Student: What surface of the flagellar protein FliS from Clostridia does this nanobody cover?
Target: MYNQTSNAYQVYRDNEVLMASRGKLLVMLYEGAMKFLRYAQLSIDDKNYEEANKYFQKTQDIISELMVTLNMDFEVSKGLYSLYDYMKYRLVQANIKKDKEMIDEVYKMLSELKETWEKAMTMI
Starting nanobody: EVQLVESGGGLVQAGESLRLSCAASGSTSGIIAMGWYRQPPGKQREGVAAIIAAIGAMYAESVKGRFAISKANAKNTVYLQMNSLRPEDTAVYYCKVIDLDDTYWGQGTQVTVSS

Predicted complex (target, then binder):
Amino acid sequence: MYNQTSNAYQVYRDNEVLMASRGKLLVMLYEGAMKFLRYAQLSIDDKNYEEANKYFQKTQDIISELMVTLNMDFEVSKGLYSLYDYMKYRLVQANIKKDKEMIDEVYKMLSELKETWEKAMTMI
Amino acid sequence: EVQLVESGGGLVQAGESLRLSCAASGSTSGIIAMGWYRQPPGKQREGVAAIIAAIGAMYAESVKGRFAISKANAKNTVYLQMNSLRPEDTAVYYCKVIDLDDTYWGQGTQVTVSS
Repeated sequence: MYNQTSNAYQVYRDNEVLMASRGKLLVMLYEGAMKFLRYAQLSIDDKNYEEANKYFQKTQDIISELMVTLNMDFEVSKGLYSLYDYMKYRLVQANIKKDKEMIDEVYKMLSELKETWEKAMTMI
Repeated sequence: EVQLVESGGGLVQAGESLRLSCAASGSTSGIIAMGWYRQPPGKQREGVAAIIAAIGAMYAESVKGRFAISKANAKNTVYLQMNSLRPEDTAVYYCKVIDLDDTYWGQGTQVTVSS
């Protein structure tokens, strides 16, 4: 969902309706990914694997967006890039196996990262 | 543990520029954000500018367009370029660093802008 994520960022900048900050957009990306992971789990429970695959793909697209936003001038960003890459790998495996526990693993990682960035955003 | 060393403060005339620097040392590989706060005389400490690994540079409205924050590539040193300084920019400026576990503050450096 690169276009959808990029479009949302553009709308906030153009309209100044809410917060056009990159920090707010980052948190919304995490929340969107976490939401889609829950939808994938519900779809698996309903044995709607076509729908589950759709939500896995939406989550993969958000994680790819998160990877391109990293500032590599920070040493930690190399580790974060690797962590995002691992999440994408685990979600491929979770989708192949329809494994809700692998989804929970990625969900927890996204939640912890979201909290980390929310803490960092308190600098301003 | 992260140690912070600030430099570059001083006395300048209104309209002049200063460049602050803050060098982080110690266990720096987990740093996710670096930035500057200031405490004007008789006021509470306020955020000025920050650079955050996943977000980029952020600025307080009062300094946007005049101040620029930057980070030296892989050196864990953050700079605050302060242009078009005004007397109301007079404050003690503090470096702040956040890593995955904790928050660190510098000792502060005085910036005084005379009219």

Tutor: A largely hydrophobic, helical patch around the target's L26, V76, W117 and M121, plus loop residue F74 and the tail, M123 and I124. Numbering is sequential along each chain, without an antibody scheme. Every structure and binding outcome here comes from computation rather than experiment.

Student: The start is our reference. The binder's I52, in CDR2, rests on the target's W117, A120 and M121. What happens to binding in the I52L variant?

Tutor: It likely goes down. Leucine loses A120 and the pose shifts, so branching may matter here.

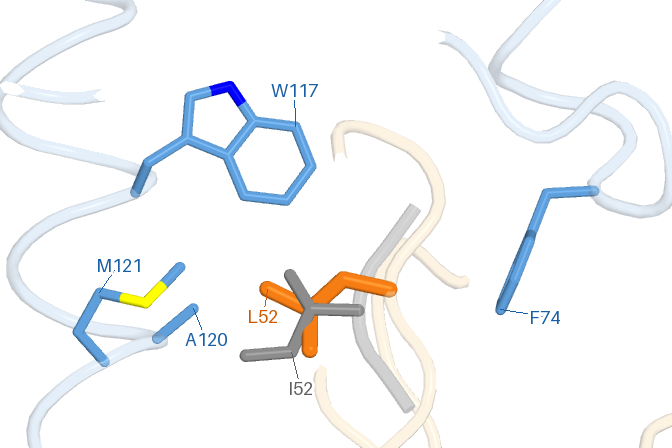
I52L near target F74, W117, A120 and M121, with the old side chain gray, the new orange and the target blue. Throughout, dashed lines are the polar contacts of just the one model drawn; the text counts only contacts that most of the models share.

Student: Is G30S/M34R/A53V/L100D neutral? The binder's G30 and L100 meet V76, M34 grazes F74 and M123, and A53 contacts F74 and W117 while bonding backbone to backbone with N71.

Tutor: No, it's predicted to be very detrimental. No reliable pose emerges. Charges beside greasy residues are plausible culprits, but none is isolated.

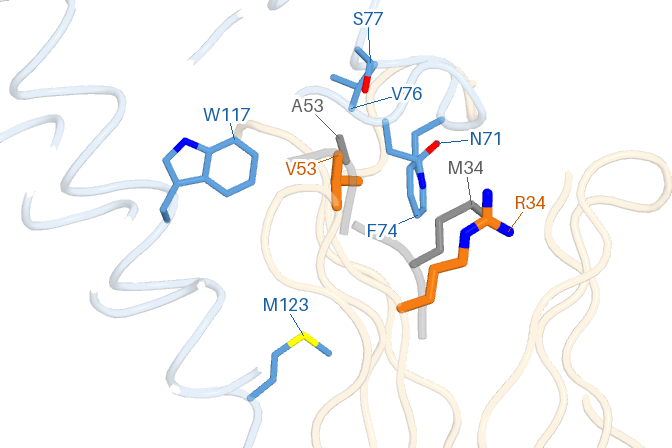
A53V and M34R near target N71, F74, W117 and M123.

Student: Should I order S29L/I31V/G35A/A53L? Besides A53, it changes S29, backbone-bonded to target V76; I31, against F74; and G35, skimming M123.

Tutor: Predicted binding is far worse, again without a dependable pose. Both this variant and the previous one enlarge binder position 53, which may have little room.

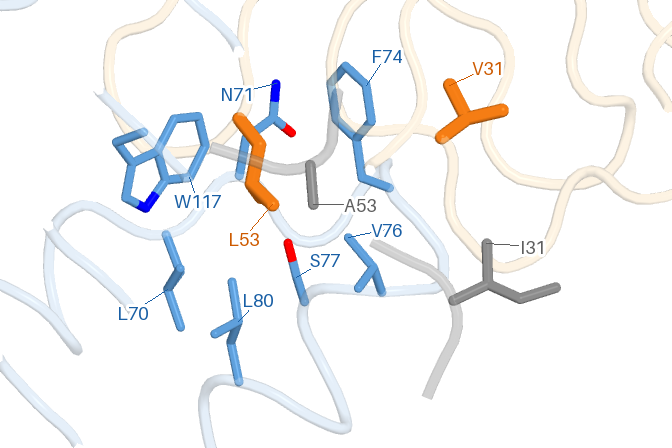
A53L and I31V near target N71, F74 and W117.

Student: D101, in CDR3, only brushes target K119. Does D101R weaken or strengthen binding?

Tutor: Neither; it's predicted to hold steady. Arginine makes no lasting contact, so this position seems peripheral.

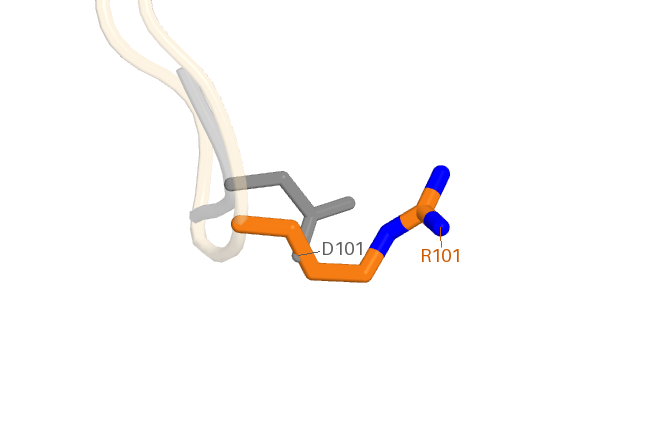
D101R, with no target residue close enough to draw.

Student: I55, in CDR2, nestles among target R22, G23, L26 and M121, its backbone bonding to R22. What is the impact of I55Y?

Tutor: Predicted binding strength decreases. Tyrosine leaves that pocket and merely grazes T69. Its hydroxyl may be hard to bury there.

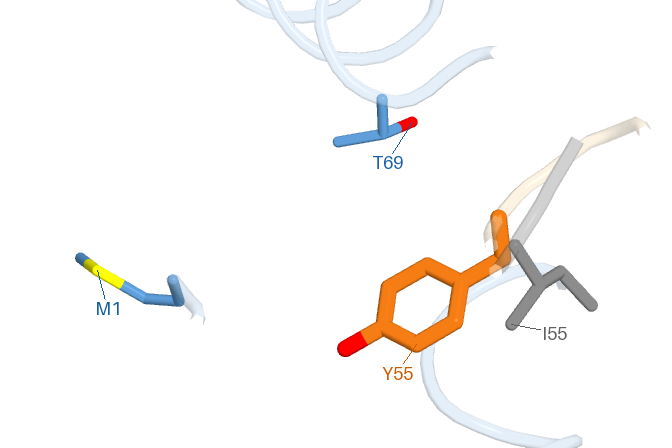
I55Y near target M1 and T69, with the old binder laid onto the new pose.

Student: What happens with S29D/A50Q/I52F/D102N? We've seen S29 and I52; A50 lies against target M123 and I124, and D102 skims K119.

Tutor: Binding likely goes down. F52 adds I124, but Q50 loses M123, D29 loses the V76 bond and the pose shifts. Blame can't be assigned to one substitution.

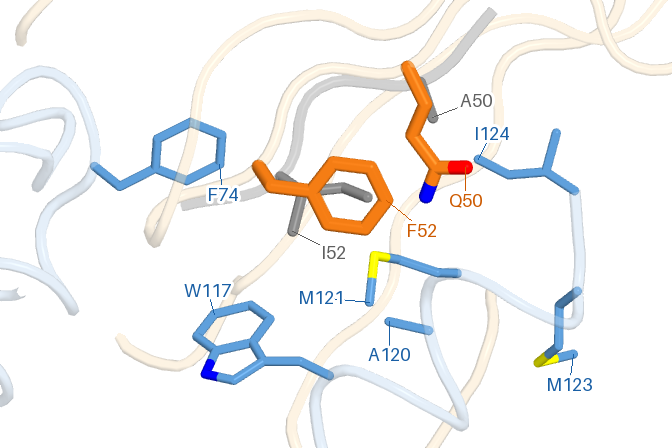
I52F and A50Q near target W117, A120, M121, M123 and I124.

Student: Is S29R neutral, given that CDR1 serine's backbone bond to target V76?

Tutor: Yes, neutral in the prediction. Arginine keeps the bond, presumably because it needs no particular side chain.

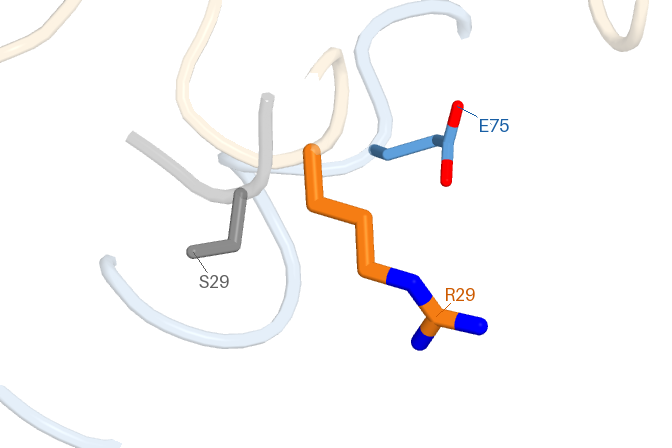
S29R near target E75.

Student: Would I55F/A57T/M58K/D99T bind better or worse? I55 occupies its pocket, M58 touches target I124, and A57 and D99 have no stable contacts.

Tutor: Better; predicted binding improves, and this becomes the reference. The pose shifts, and F55 keeps the pocket while adding M19 and W117. K58 reaches M19 and bonds to M121's backbone, and both threonines touch only lightly. A ring without a hydroxyl plausibly suits the pocket, though the substitutions share the credit.

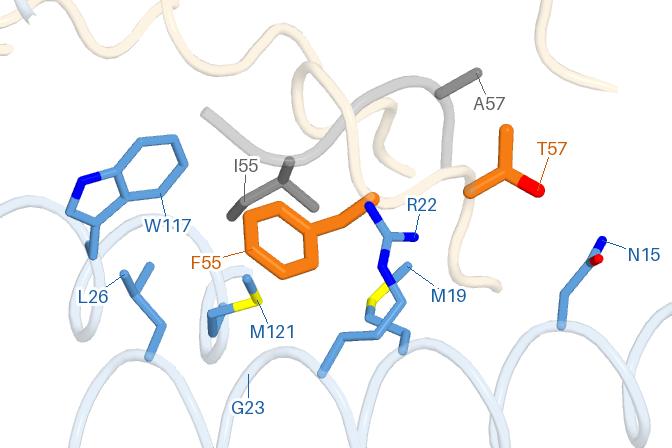
I55F and A57T near target M19, R22, G23, L26, W117 and M121.

Student: Does G30W/I31Y/F55W/L100F weaken or strengthen binding? F55 fills that pocket, G30 and I31 now graze target V76, and L100 contacts V76 and L80.

Tutor: It's predicted to weaken it greatly. W30 gains contacts, but W55 loses M19, W117 and M121, and F100 moves to L113. Together the larger rings may disrupt the fit.

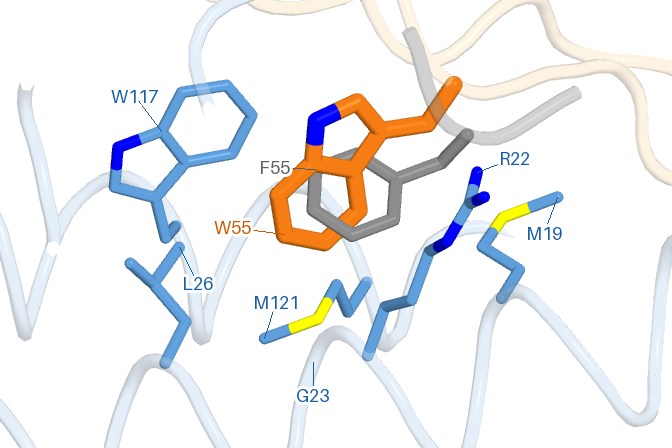
F55W near target M19, R22, L26, W117 and M121.

Student: What is the impact of S29R/I32W/I52L/K58R? S29 now touches target E75; I32 meets V76, T116, W117 and A120; I52 meets A120 and M121; and K58 spans M19, M121 and I124.

Tutor: Predicted binding strength falls sharply, and the placement is uncertain. I52L was already unfavorable alone, and tryptophan may overfill the enclosed position 32.

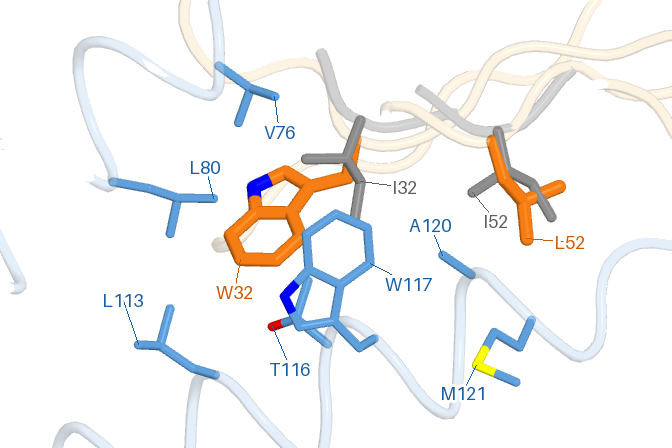
I32W and I52L near target V76, T116, W117, A120 and M121.

Student: A54, in CDR2, touches target F74 and bonds to R22 through its backbone. What happens with A54D?

Tutor: Binding likely goes up, making this the reference. Aspartate keeps those contacts and adds a salt bridge to R22 and a hydrogen bond to N71. A short acid seems well matched to this polar edge.

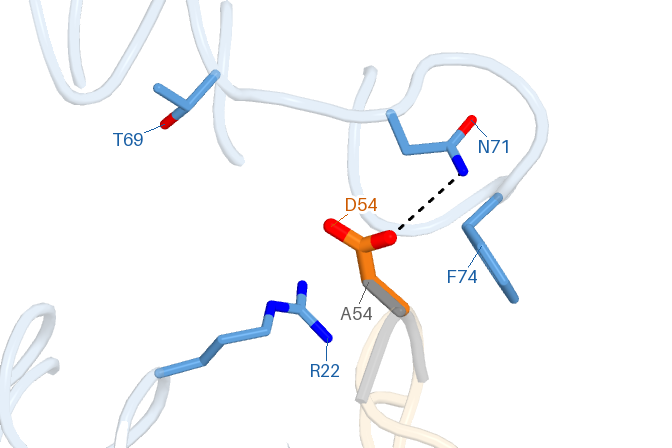
A54D near target R22, N71 and F74.

Student: K58 lies along target M19 and I124 and bonds to M121's backbone. Is K58M neutral?

Tutor: Yes, it's predicted to be neutral, so K58 stays. Methionine trades the bond for packing against M121, suggesting that a long side chain serves here without a charge.

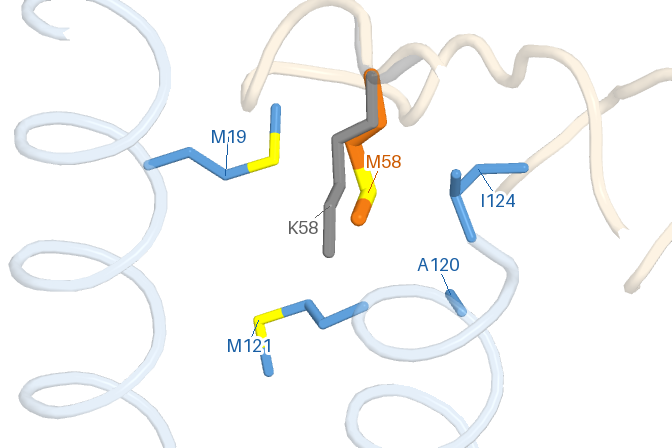
K58M near target M19, M121 and I124.

Student: Should I order T28Y/G30L/D54E/K58R? T28 has no regular contact, G30 brushes target V76, D54 holds R22, N71 and F74, and K58 is as before.

Tutor: Predicted binding is worse. L30 and R58 add contacts, but E54 loses the salt bridge and F74, and I32 loses V76 and A120. Glutamate may be too long, though it isn't tested alone.

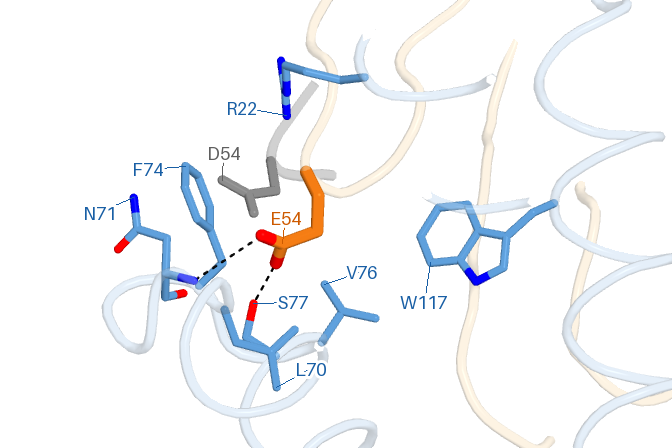
D54E near target R22, N71, F74 and S77.

Student: Does G30Y/A50Y/A53W/T57R weaken or strengthen binding? These small residues sit by target V76, the tail, F74 and M19, respectively.

Tutor: It's expected to weaken it severely. With no trustworthy pose, crowding is only a guess.

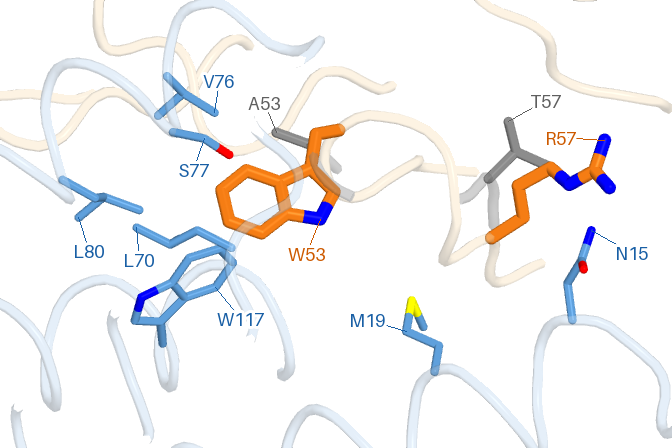
A53W and T57R near target M19, V76 and W117.

Student: What is the impact of S29Y/A50G/I98V/T99L? S29 touches target E75, A50 the tail, I98 covers K119, A120 and M123, and T99 skims T116.

Tutor: Predicted binding strength drops steeply. Y29 reaches K78 and G79, but G50 hardly meets the tail and V98 retains only M123. Trimming both probably leaves gaps.

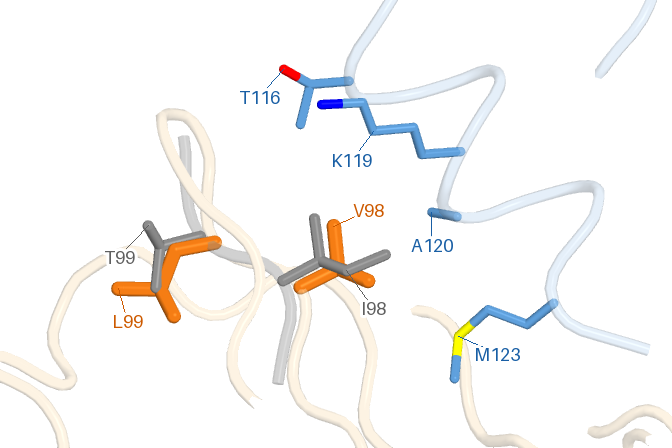
I98V and T99L near target T116, K119, A120 and M123.

Student: What happens with F55H/G56S/I98L/L100Q? G56 grazes target M19, while F55, I98 and L100 hold the hydrophobic contacts we've discussed.

Tutor: Binding likely goes far down, with no credible pose. Polar replacements at 55 and 100 may suit their greasy surroundings poorly.

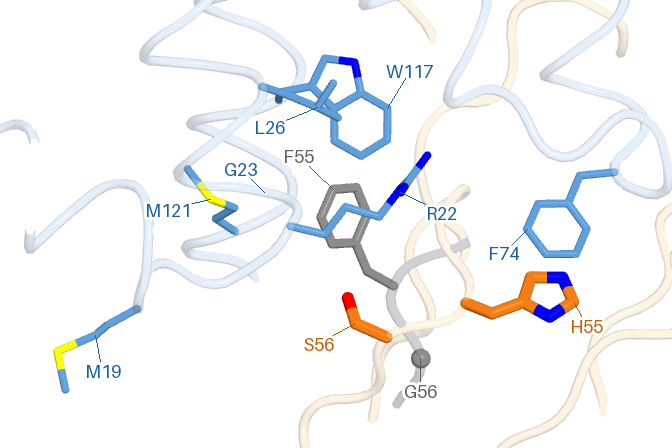
F55H and G56S near target M19, R22, L26, W117 and M121.

Student: Which design is best overall?

Tutor: The one carrying A54D/I55F/A57T/M58K/D99T, predicted to bind far better than the start, with a confidently modelled interface: EVQLVESGGGLVQAGESLRLSCAASGSTSGIIAMGWYRQPPGKQREGVAAIIADFGTKYAESVKGRFAISKANAKNTVYLQMNSLRPEDTAVYYCKVITLDDTYWGQGTQVTVSS

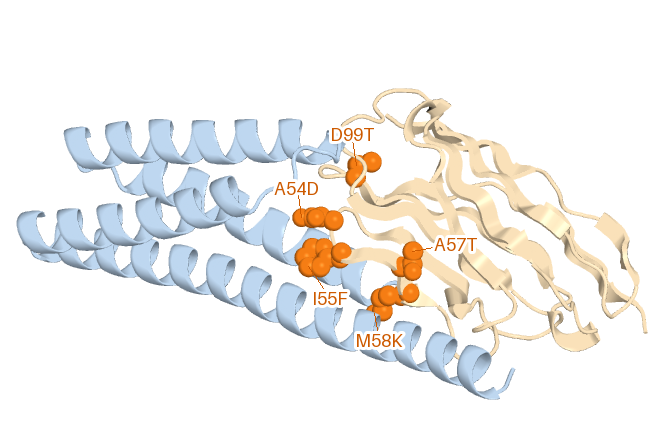
The final complex, target pale blue and binder pale orange, with side chains that differ from the start as orange spheres.

Student: What does this target want from a binder?

Tutor: The predictions favor a snug hydrophobic fit with an acid at its edge. On the binder, that means phenylalanine at 55, among target M19, L26, W117 and M121, and aspartate at 54, facing R22 and N71. They favor keeping I32, I52 and I98 around target A120, L100 against V76 and L80, and alanines at 50 and 53. Position 58 takes lysine or methionine, while 29 and 101 tolerated arginine in the starting design.

They disfavor tyrosine at 55 and leucine at 52. Less certainly, since these came in combinations, they argue against histidine or tryptophan at 55, glutamate at 54, bulk at 30, 32, 50 or 53, trimming 50 or 98, and polar residues at 100.